Minibinder variants against adenine phosphoribosyltransferase

The target is adenine phosphoribosyltransferase, with the sequence: MTIGTFVNRYQDKGITKVAGIEARGFLTGAPLAFQLGVGFIPIRKKGKLPSETVSEEYDLEYGKDVIEIHKDAVQSGDRILLMDDLIATGGTMIAAVKLLKKLGAQIYEAGVIIDLPDLGGSKKLQEELKVPVFAICEFEGH

The starting binder is: MSERFRRFIRRFAREIAERVVELLGRGPEGGEYFEEVEERIAEVLESLVPLPELFAALLEAYERGDEEEMERILERLAEEARRQ

Predicted starting complex, target first:
């Protein structure tokens, strides 16, 4: 079972919270947070929150959207598992990593169902941001 | 597991699979590849069946495209995270 694979991998790793990227990353990340017994942090795209986005929002160069997080969702020293459904070029995931690090979190790993490694995003996370990527399955351009 | 929930899982899995095929530029051969991707995603989502009502409500709001309800549910999840 695939969700059991994430639970098996991440239990007992000291993860303090699971973050998920709107909207498909909520649907895998929130159940995983529940199964690990930790809190869930939604990472949202701009335009839905009122001016309470008092956190230090940052325009990210990757893609044309801005992502944001409630400033109080992350405590310094949090060890975060970052979840989405897939990683391709990595723009949104890279932005999420940068935002979480700015808030003082450590990113243990980025977990996805699908990696499309030929599109380069997982390599960028691993090499440029030093965040390991785990995928249940990979699909290449063959 | 209810039939409605299974239909939602298959629809969501299909959305992700379609995105994968689009990103990889697969042509007619994508049918078999599409089915593999869809199956893997559906397996992940089906393990969510024994979820608390809050997560089931999130899935239902997503299916309806009810962005306001999704926001309310997400705010409740964020509050839970801050209490930890």
């Amino acid at each position: 079972m695939t969700i059991g694979t994430f639970v098996n991998r991440y239990q007992d790793k000291g993860i303090t919270k699971v973050a998920g990227i709107e909207a498909r990353g909520f649907l895998t990340g929130a159940p995983l947070a529940f199964q690990l017994g930790v809190g869930f942090i939604p990472i949202r795209k701009k335009g839905k929150l009122p001016s309470e986005t008092v956190s230090e929002e940052y325009d990210l160069e990757y893609g044309k959207d801005v992502i944001e997080i409630h400033k109080d969702a992350v405590q310094s020293g949090d060890r975060i598992l970052l979840m989405d459904d897939l990683i391709a070029t990595g723009g949104t995931m890279i932005a999420a990593v940068k935002l979480l690090k700015k808030l003082g979190a450590q990113i243990y790993e980025a977990g996805v169902i699908i990696d499309l490694p030929d599109l380069g995003g997982s390599k960028k996370l691993q090499e440029e941001l030093k965040v390991p990527v785990f995928a249940i399955c990979e699909f290449e351009g063959h | 597991m209810s039939e409605r929930f299974r239909r939602f899982i298959r629809r969501f899995a299909r959305e992700i699979a379609e995105r994968v095929v689009e990103l990889l530029g697969r042509g007619p051969e994508g049918g078999e590849y599409f089915e593999e991707v869809e199956e893997r995603i559906a397996e992940v989502l089906e393990s969510l069946v024994p979820l608390p009502e809050l997560f089931a409500a999130l899935l239902e709001a997503y299916e309806r495209g009810d962005e306001e309800e999704m926001e309310r549910i997400l705010e409740r999840l964020a509050e839970e995270a801050r209490r930890q």

All structures and outcomes here are computed predictions, and none is a laboratory measurement.

The first variant carries Arg26Thr, and its predicted affinity is level with that of the starting design, which remains the template. The binder's Arg26 sits in a loop and only grazes the target's Glu140, Gly141 and His142, while threonine makes no lasting contact. The pose shifts and some packing appears elsewhere, with no net benefit.

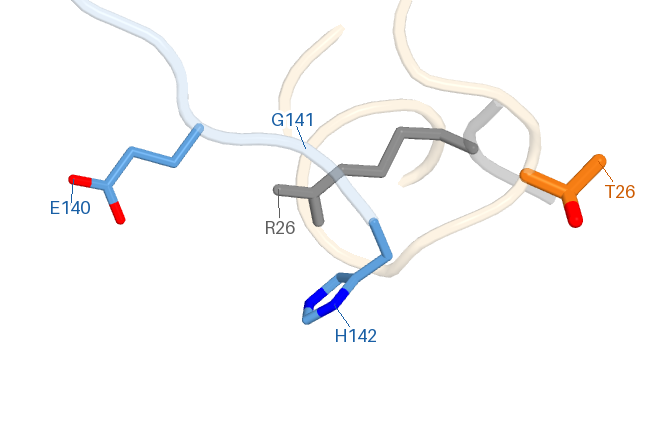
Arg26Thr near the target's Glu140, Gly141 and His142, with the old side chain in gray, the new one in orange and target residues in blue. Here and below, any dashes link polar atoms that lie close in one sampled model; the text goes by what most predictions agree on, which may be fewer bonds.

With Val44Ala, the binder is predicted to hold the target more tightly. Valine at this helix 2 position only brushes the target's Ile113, whereas alanine packs against Ile136. The binder's Ser47 also gains hydrogen bonds to the target's Thr5, including one between the backbones, and its Val20 meets the target's Phe139. The smaller side chain probably lets the helix settle closer. This variant becomes the template.

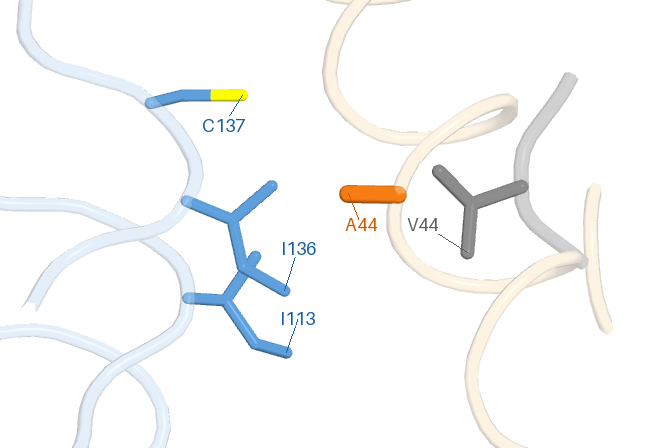
Val44Ala with the target's Ile113, Ile136 and Cys137, the old binder laid onto the new pose.

Glu15Ala makes for a binder of about the same predicted strength. Glu15, in helix 1, has only a glancing contact with the target's Arg24, and alanine has no steady partner. The opposite charges seem to contribute little in this pose, and the swap is not kept.

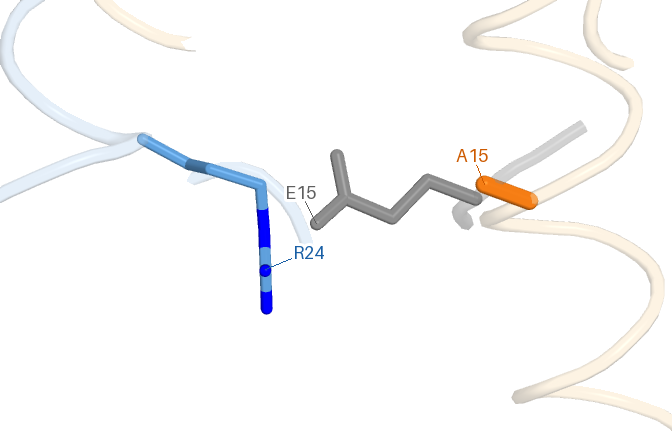
Glu15Ala beside the target's Arg24.

The complex bearing Leu54Val and Glu67Asp is predicted to be tighter than the template's. Neither old residue has a lasting contact with the target. Val54, in helix 3, now packs against the target's Phe34, and Asp67, in helix 4, forms a salt bridge with its Lys48, despite lying near the like charge of its Glu22. Either new contact could account for the gain, and both swaps enter the template.

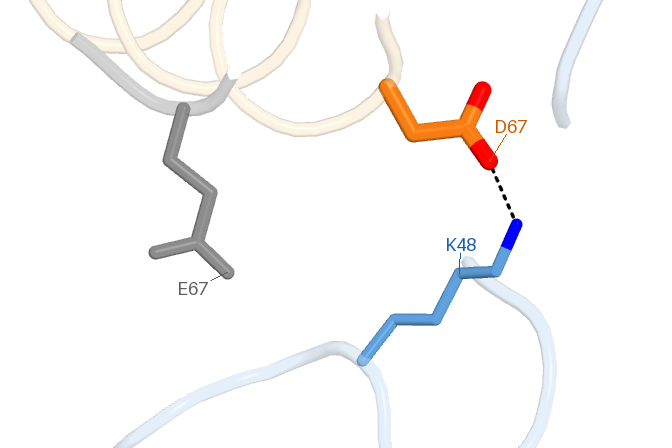
Glu67Asp with the target's Lys48, the old binder laid onto the new pose.

For Phe12Leu, predicted affinity holds steady. Both side chains reach from helix 1 to the target's Arg24 and Leu27, which suggests that a sizeable hydrophobic group is enough here and the ring is optional. The template keeps Phe12.

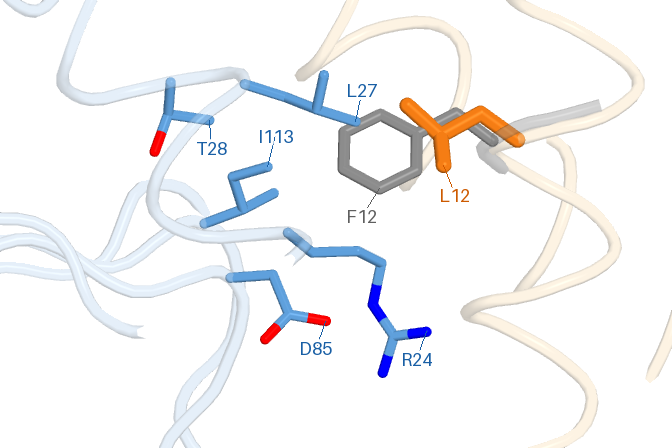
Phe12Leu among the target's Arg24, Leu27, Thr28, Asp85 and Ile113.

With Ser47Pro, Leu51Val and Ala78Ser together, the modelled binder holds less tightly. In helix 2, Ser47 hydrogen-bonds to the target's Thr5 through both backbone and side chain. Proline, with neither an amide hydrogen nor a hydroxyl, loses these bonds and merely skims the target's Thr2, Ile3 and Gly4. In the following loop, Val51 scarcely reaches the target's Pro31, against which leucine packs. In helix 4, Ser78 trades packing on the target's Phe40 for a hydrogen bond to its backbone. The lost Thr5 bonds are a plausible cause, but the swaps are not tested separately, and all are dropped.

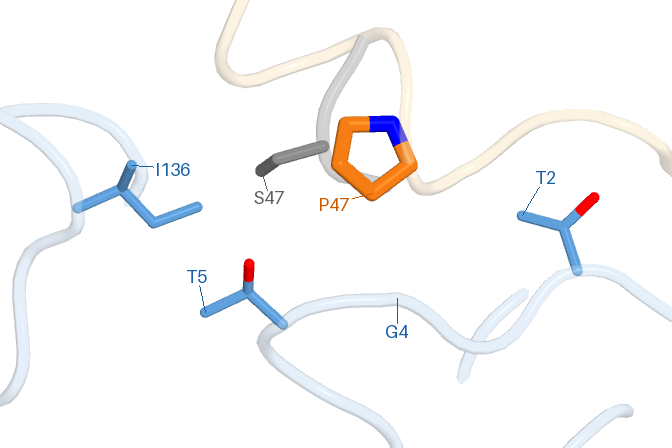
Ser47Pro near the target's Thr2, Gly4, Thr5 and Ile136.

Val37Trp gives a weaker predicted binder. Valine and tryptophan both pack from helix 2 against the target's Phe139, so the large ring finds no additional partner. Some contacts form elsewhere, while the binder's Val54 leaves the target's Phe34. The extra bulk may disturb how the helices sit, and Val37 stays.

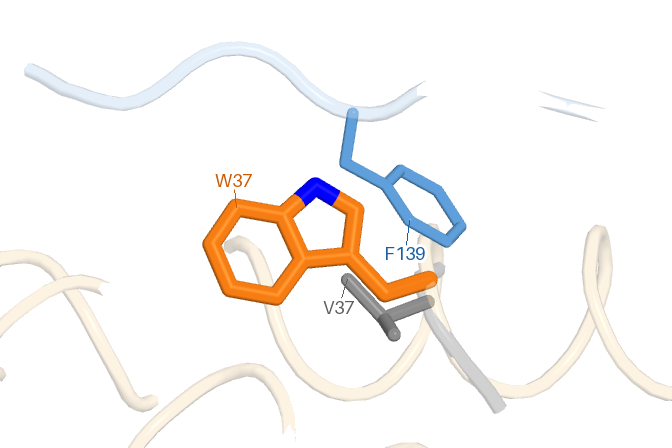
Val37Trp against the target's Phe139.

The complex with Ile41Leu is likely looser than the template's, according to the prediction. Either isomer in this helix 2 position packs against the target's Ile114 and Phe139. Farther away, the binder's Pro52 and Val54 lose the target's Phe34, and its Phe55 loses Ala30, although other contacts appear. A change in branching may be enough to tilt the binder. The template retains isoleucine.

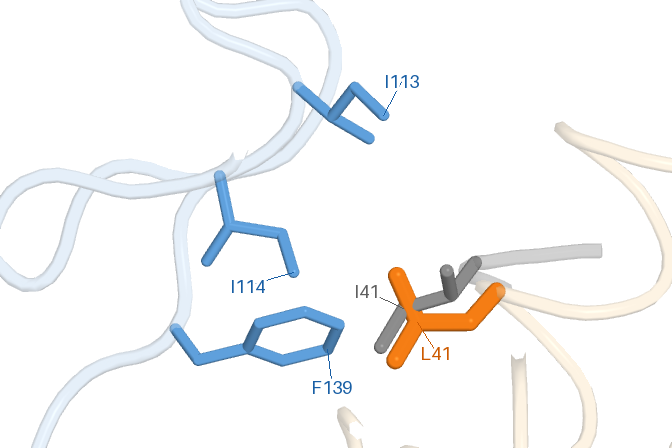
Ile41Leu with the target's Ile113, Ile114 and Phe139.

Ala81Arg raises the predicted affinity. Alanine in helix 4 only grazes the target's Gly37, Val38 and Gly39. Arginine packs against that loop and against Phe34, and it hydrogen-bonds to the Val38 backbone. Its long nonpolar stem and polar tip seem well suited to a surface that combines an aromatic ring with accessible backbone. The binder's Leu51 also takes over from Pro52 and Val54 in contacting the target's Phe34. Arg81 joins the template.

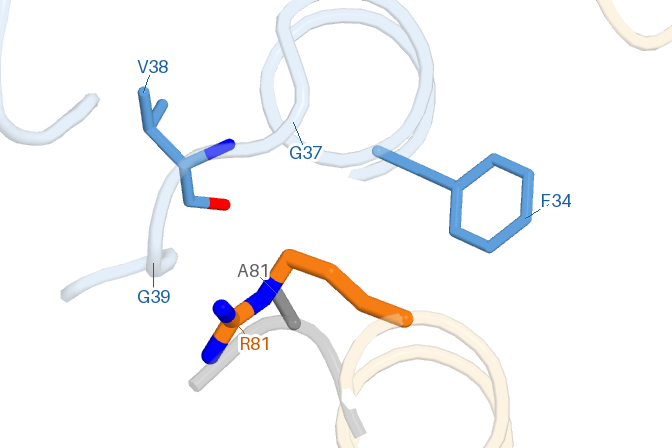
Ala81Arg beside the target's Phe34, Gly37, Val38 and Gly39.

With Arg81Ser, the binder is expected to grip the target less tightly. Serine still hydrogen-bonds to the target's Val38 backbone but gives up arginine's packing, and the binder's Leu77 comes away from the target's Ala30 and Phe34. Since both alanine and serine trail arginine, reach and packing appear to matter beyond the hydrogen bond alone. Arg81 stays.

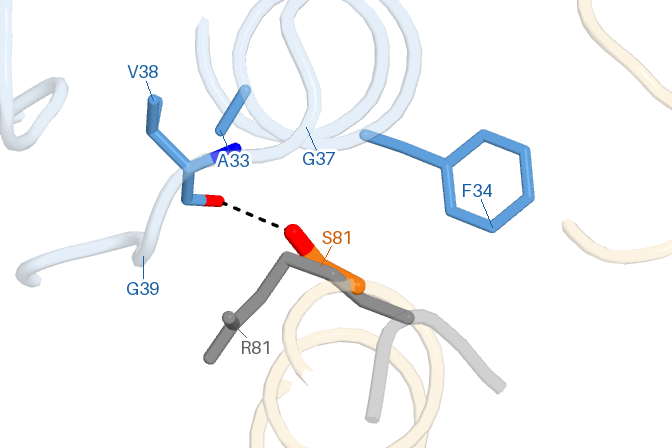
Arg81Ser near the target's Ala33, Phe34, Gly37, Val38 and Gly39.

Gln84Phe leaves the binder's predicted strength about where it was. This C-terminal residue packs against the target's Phe34 as either glutamine or phenylalanine. Pairing two aromatic rings brings no evident benefit, perhaps because a chain end is loosely held, and the swap is not adopted.

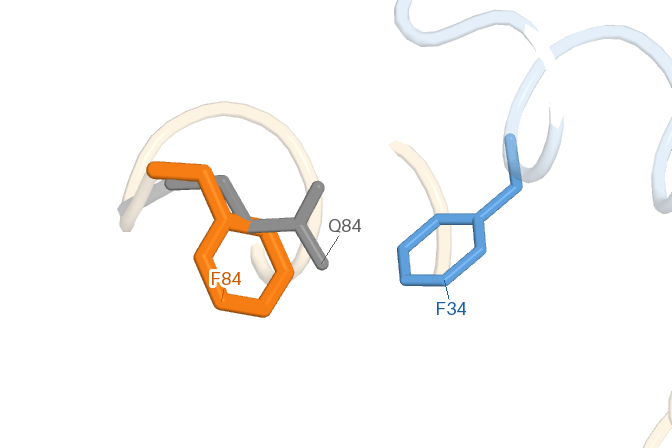
Gln84Phe next to the target's Phe34.

The modelled complex bearing Tyr62Phe is likely no different in strength from the template's. Tyr62, in helix 3, packs against the target's Ala23, Arg24 and Leu27 and hydrogen-bonds to Arg24. Phenylalanine loses that bond and the Leu27 contact but still lies against Ala23 and Arg24. The hydroxyl therefore looks dispensable, though the template keeps it.

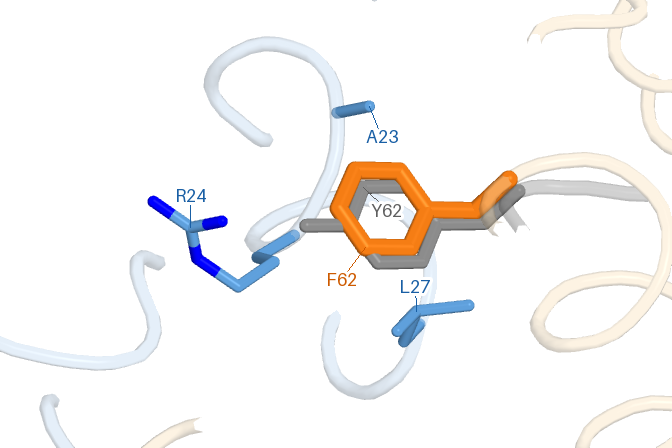
Tyr62Phe with the target's Ala23, Arg24 and Leu27.

Leu74Tyr lowers the predicted affinity. Leucine extends from helix 4 into a hydrophobic patch formed by the target's Phe26, Phe40 and Pro42. Tyrosine keeps the two phenylalanines, loses Pro42 and gains no hydrogen bond for its hydroxyl. The larger, stiffer side chain may fit the patch poorly, and it is not kept.

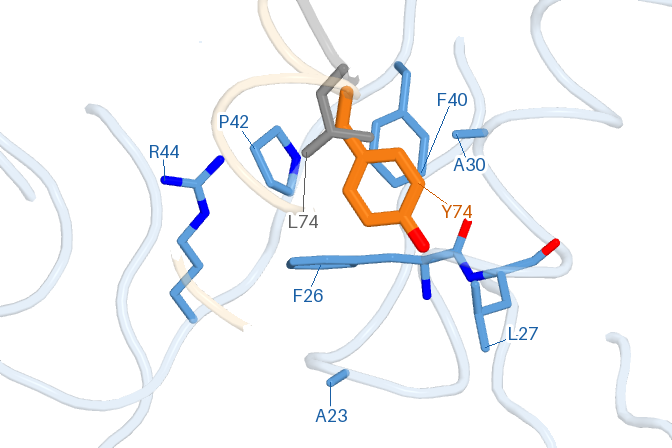
Leu74Tyr among the target's Ala23, Phe26, Leu27, Ala30, Phe40, Pro42 and Arg44.

With Leu74Phe, the computed binding is also weaker. Phenylalanine keeps the target's Phe26, Phe40 and Pro42 and adds Ala30, while the binder's Asp67 gains a salt bridge with the target's Arg44, so the contacts do not explain the loss. As both rings do worse, the patch probably prefers leucine's size and shape, with or without a hydroxyl in play. Leu74 stays.

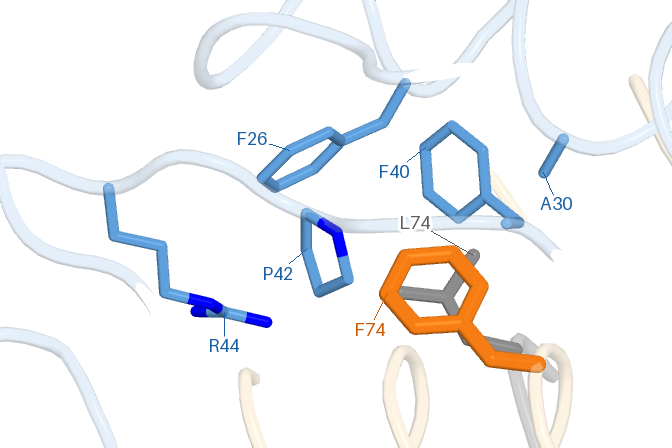
Leu74Phe among the target's Phe26, Ala30, Phe40, Pro42 and Arg44.

Ala44Ile with Asp67Glu makes for a far weaker predicted binder. Ile44 keeps the target's Ile136 and adds Ile113, and Glu67 preserves the salt bridge to the target's Lys48, still close to its Glu22. Along helix 2, however, the binder's Arg40 loses a hydrogen bond to the target's Glu138 backbone, Ile41 leaves the target's Phe139, and Ser47 loses its backbone pairing with the target's Thr5. Bulk at position 44 may push the helix away, which agrees with alanine outperforming valine, but a share for Glu67 cannot be excluded. Neither swap is kept.

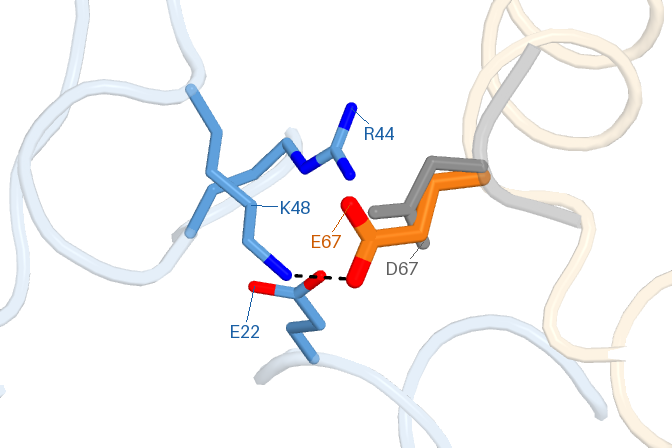
Asp67Glu with the target's Glu22, Arg44 and Lys48.

The complex bearing Ile16Leu is predicted to be tighter than the template's. Isoleucine in helix 1 packs against the target's Ile114, and leucine keeps that contact while also reaching Asp85. The binder's Val20 now meets the target's Ile114 and Leu116, and its Arg19 lies against the target's Arg24. Moving the branch away from the backbone may let helix 1 sit more snugly. Leu16 enters the template.

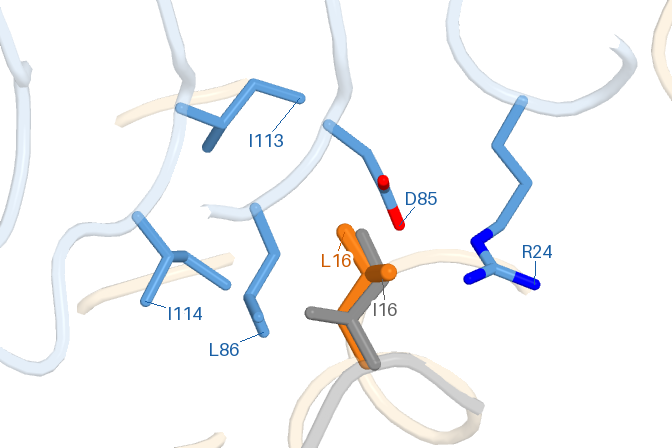
Ile16Leu among the target's Arg24, Asp85, Leu86, Ile113 and Ile114.

For Met70Tyr, predicted affinity falls. Methionine in helix 4 packs against the target's Phe26. Tyrosine does too, and adds packing on Leu27 and a hydrogen bond to the Ala23 backbone. Yet the binder's Leu51 and Leu58 both lose the target's Pro31, so the rigid ring may win local contacts at the expense of the wider fit. Met70 stays.

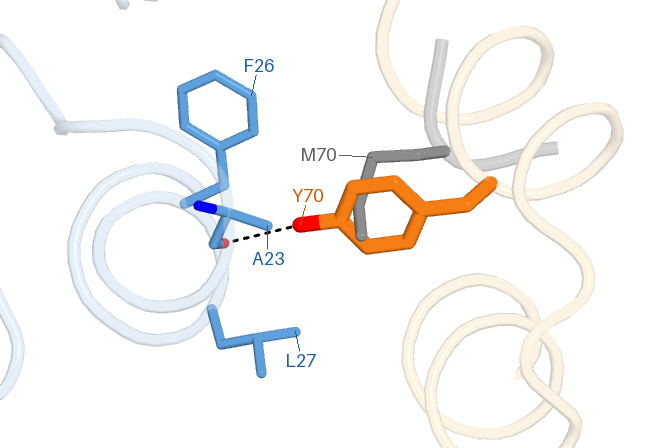
Met70Tyr beside the target's Ala23, Phe26 and Leu27.

With Arg19Glu, Leu48Ala and Pro50Ala, the binder is predicted to bind more tightly. In helix 1, Arg19 packs against the target's Leu86 and Arg24, placing two positive charges together, whereas Glu19 forms a salt bridge with Arg24. In helix 2, Ala48 keeps leucine's contact with the target's Phe6 but loses Ile136. In the next loop, Ala50 packs against the target's Pro31 and Gln35, where proline only brushes Gln35. Turning repulsion into attraction is a reasonable explanation, though no swap is isolated. All three are carried forward.

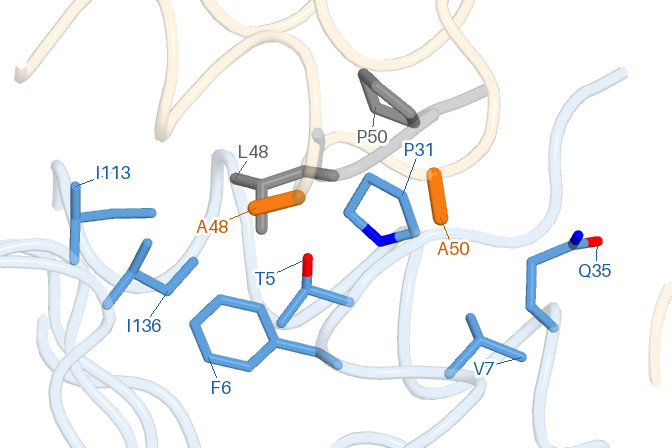
Leu48Ala and Pro50Ala with the target's Thr5, Phe6, Val7, Pro31, Gln35, Ile113 and Ile136.

This last template is the best design overall. It combines Ile16Leu, Arg19Glu, Val44Ala, Leu48Ala, Pro50Ala, Leu54Val, Glu67Asp and Ala81Arg, and it is predicted to bind far better than the start, with a confidently modelled interface. Its sequence is: MSERFRRFIRRFARELAEEVVELLGRGPEGGEYFEEVEERIAEALESAVALPEVFAALLEAYERGDDEEMERILERLAEERRRQ

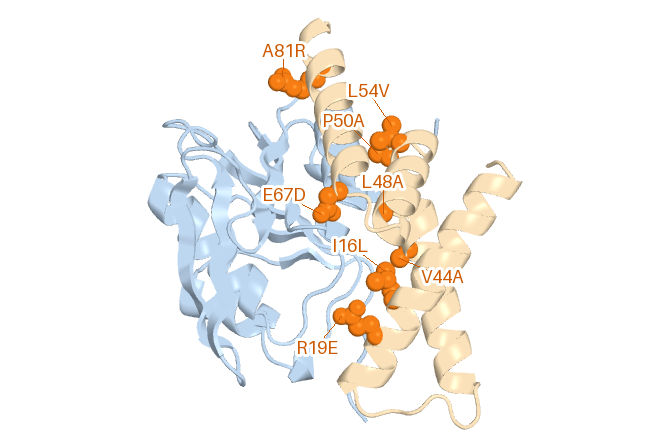
The whole final complex, with the target in pale blue, the binder in pale orange and side chains that differ from the start as orange spheres.

The predictions favor a broad hydrophobic interface built from closely fitting side chains. The binder's Leu16, Val20, Leu23, Leu24, Val37 and Ile41 cover the target's Ile114, Leu116 and Phe139, with leucine preferred at 16 and isoleucine at 41. Position 44 does best as alanine, which probably helps Ser47 hydrogen-bond to the target's Thr5. The binder's Phe12, Leu51, Phe55, Leu58, Leu59, Tyr62 and Leu77 line the target helix running from Ala23 to Gln35, while Met70 and Leu74 meet the target's Phe26, with Leu74 also on Phe40.

Around this core, the predictions favor complementary polar groups. Glutamates at binder positions 15 and 19 pair with the target's Arg24, Asp67 with its Lys48 and Glu71 with its Arg44, although none of these bridges is shown to help on its own. Position 81 favors the long arginine, which both packs on the target's Phe34 and bonds to its Val38 backbone. Positions 12, 15, 26, 62 and 84 tolerate the swaps tried.

The predictions argue against aromatic rings at binder positions 37, 70 and 74 and short side chains at 81. Bulk at 44, proline at 47 and a positive charge at 19 also look best avoided, though that evidence comes partly or wholly from combined swaps. Extra contacts at one position are no guarantee of tighter predicted binding, so each swap needs judging by how the whole binder sits.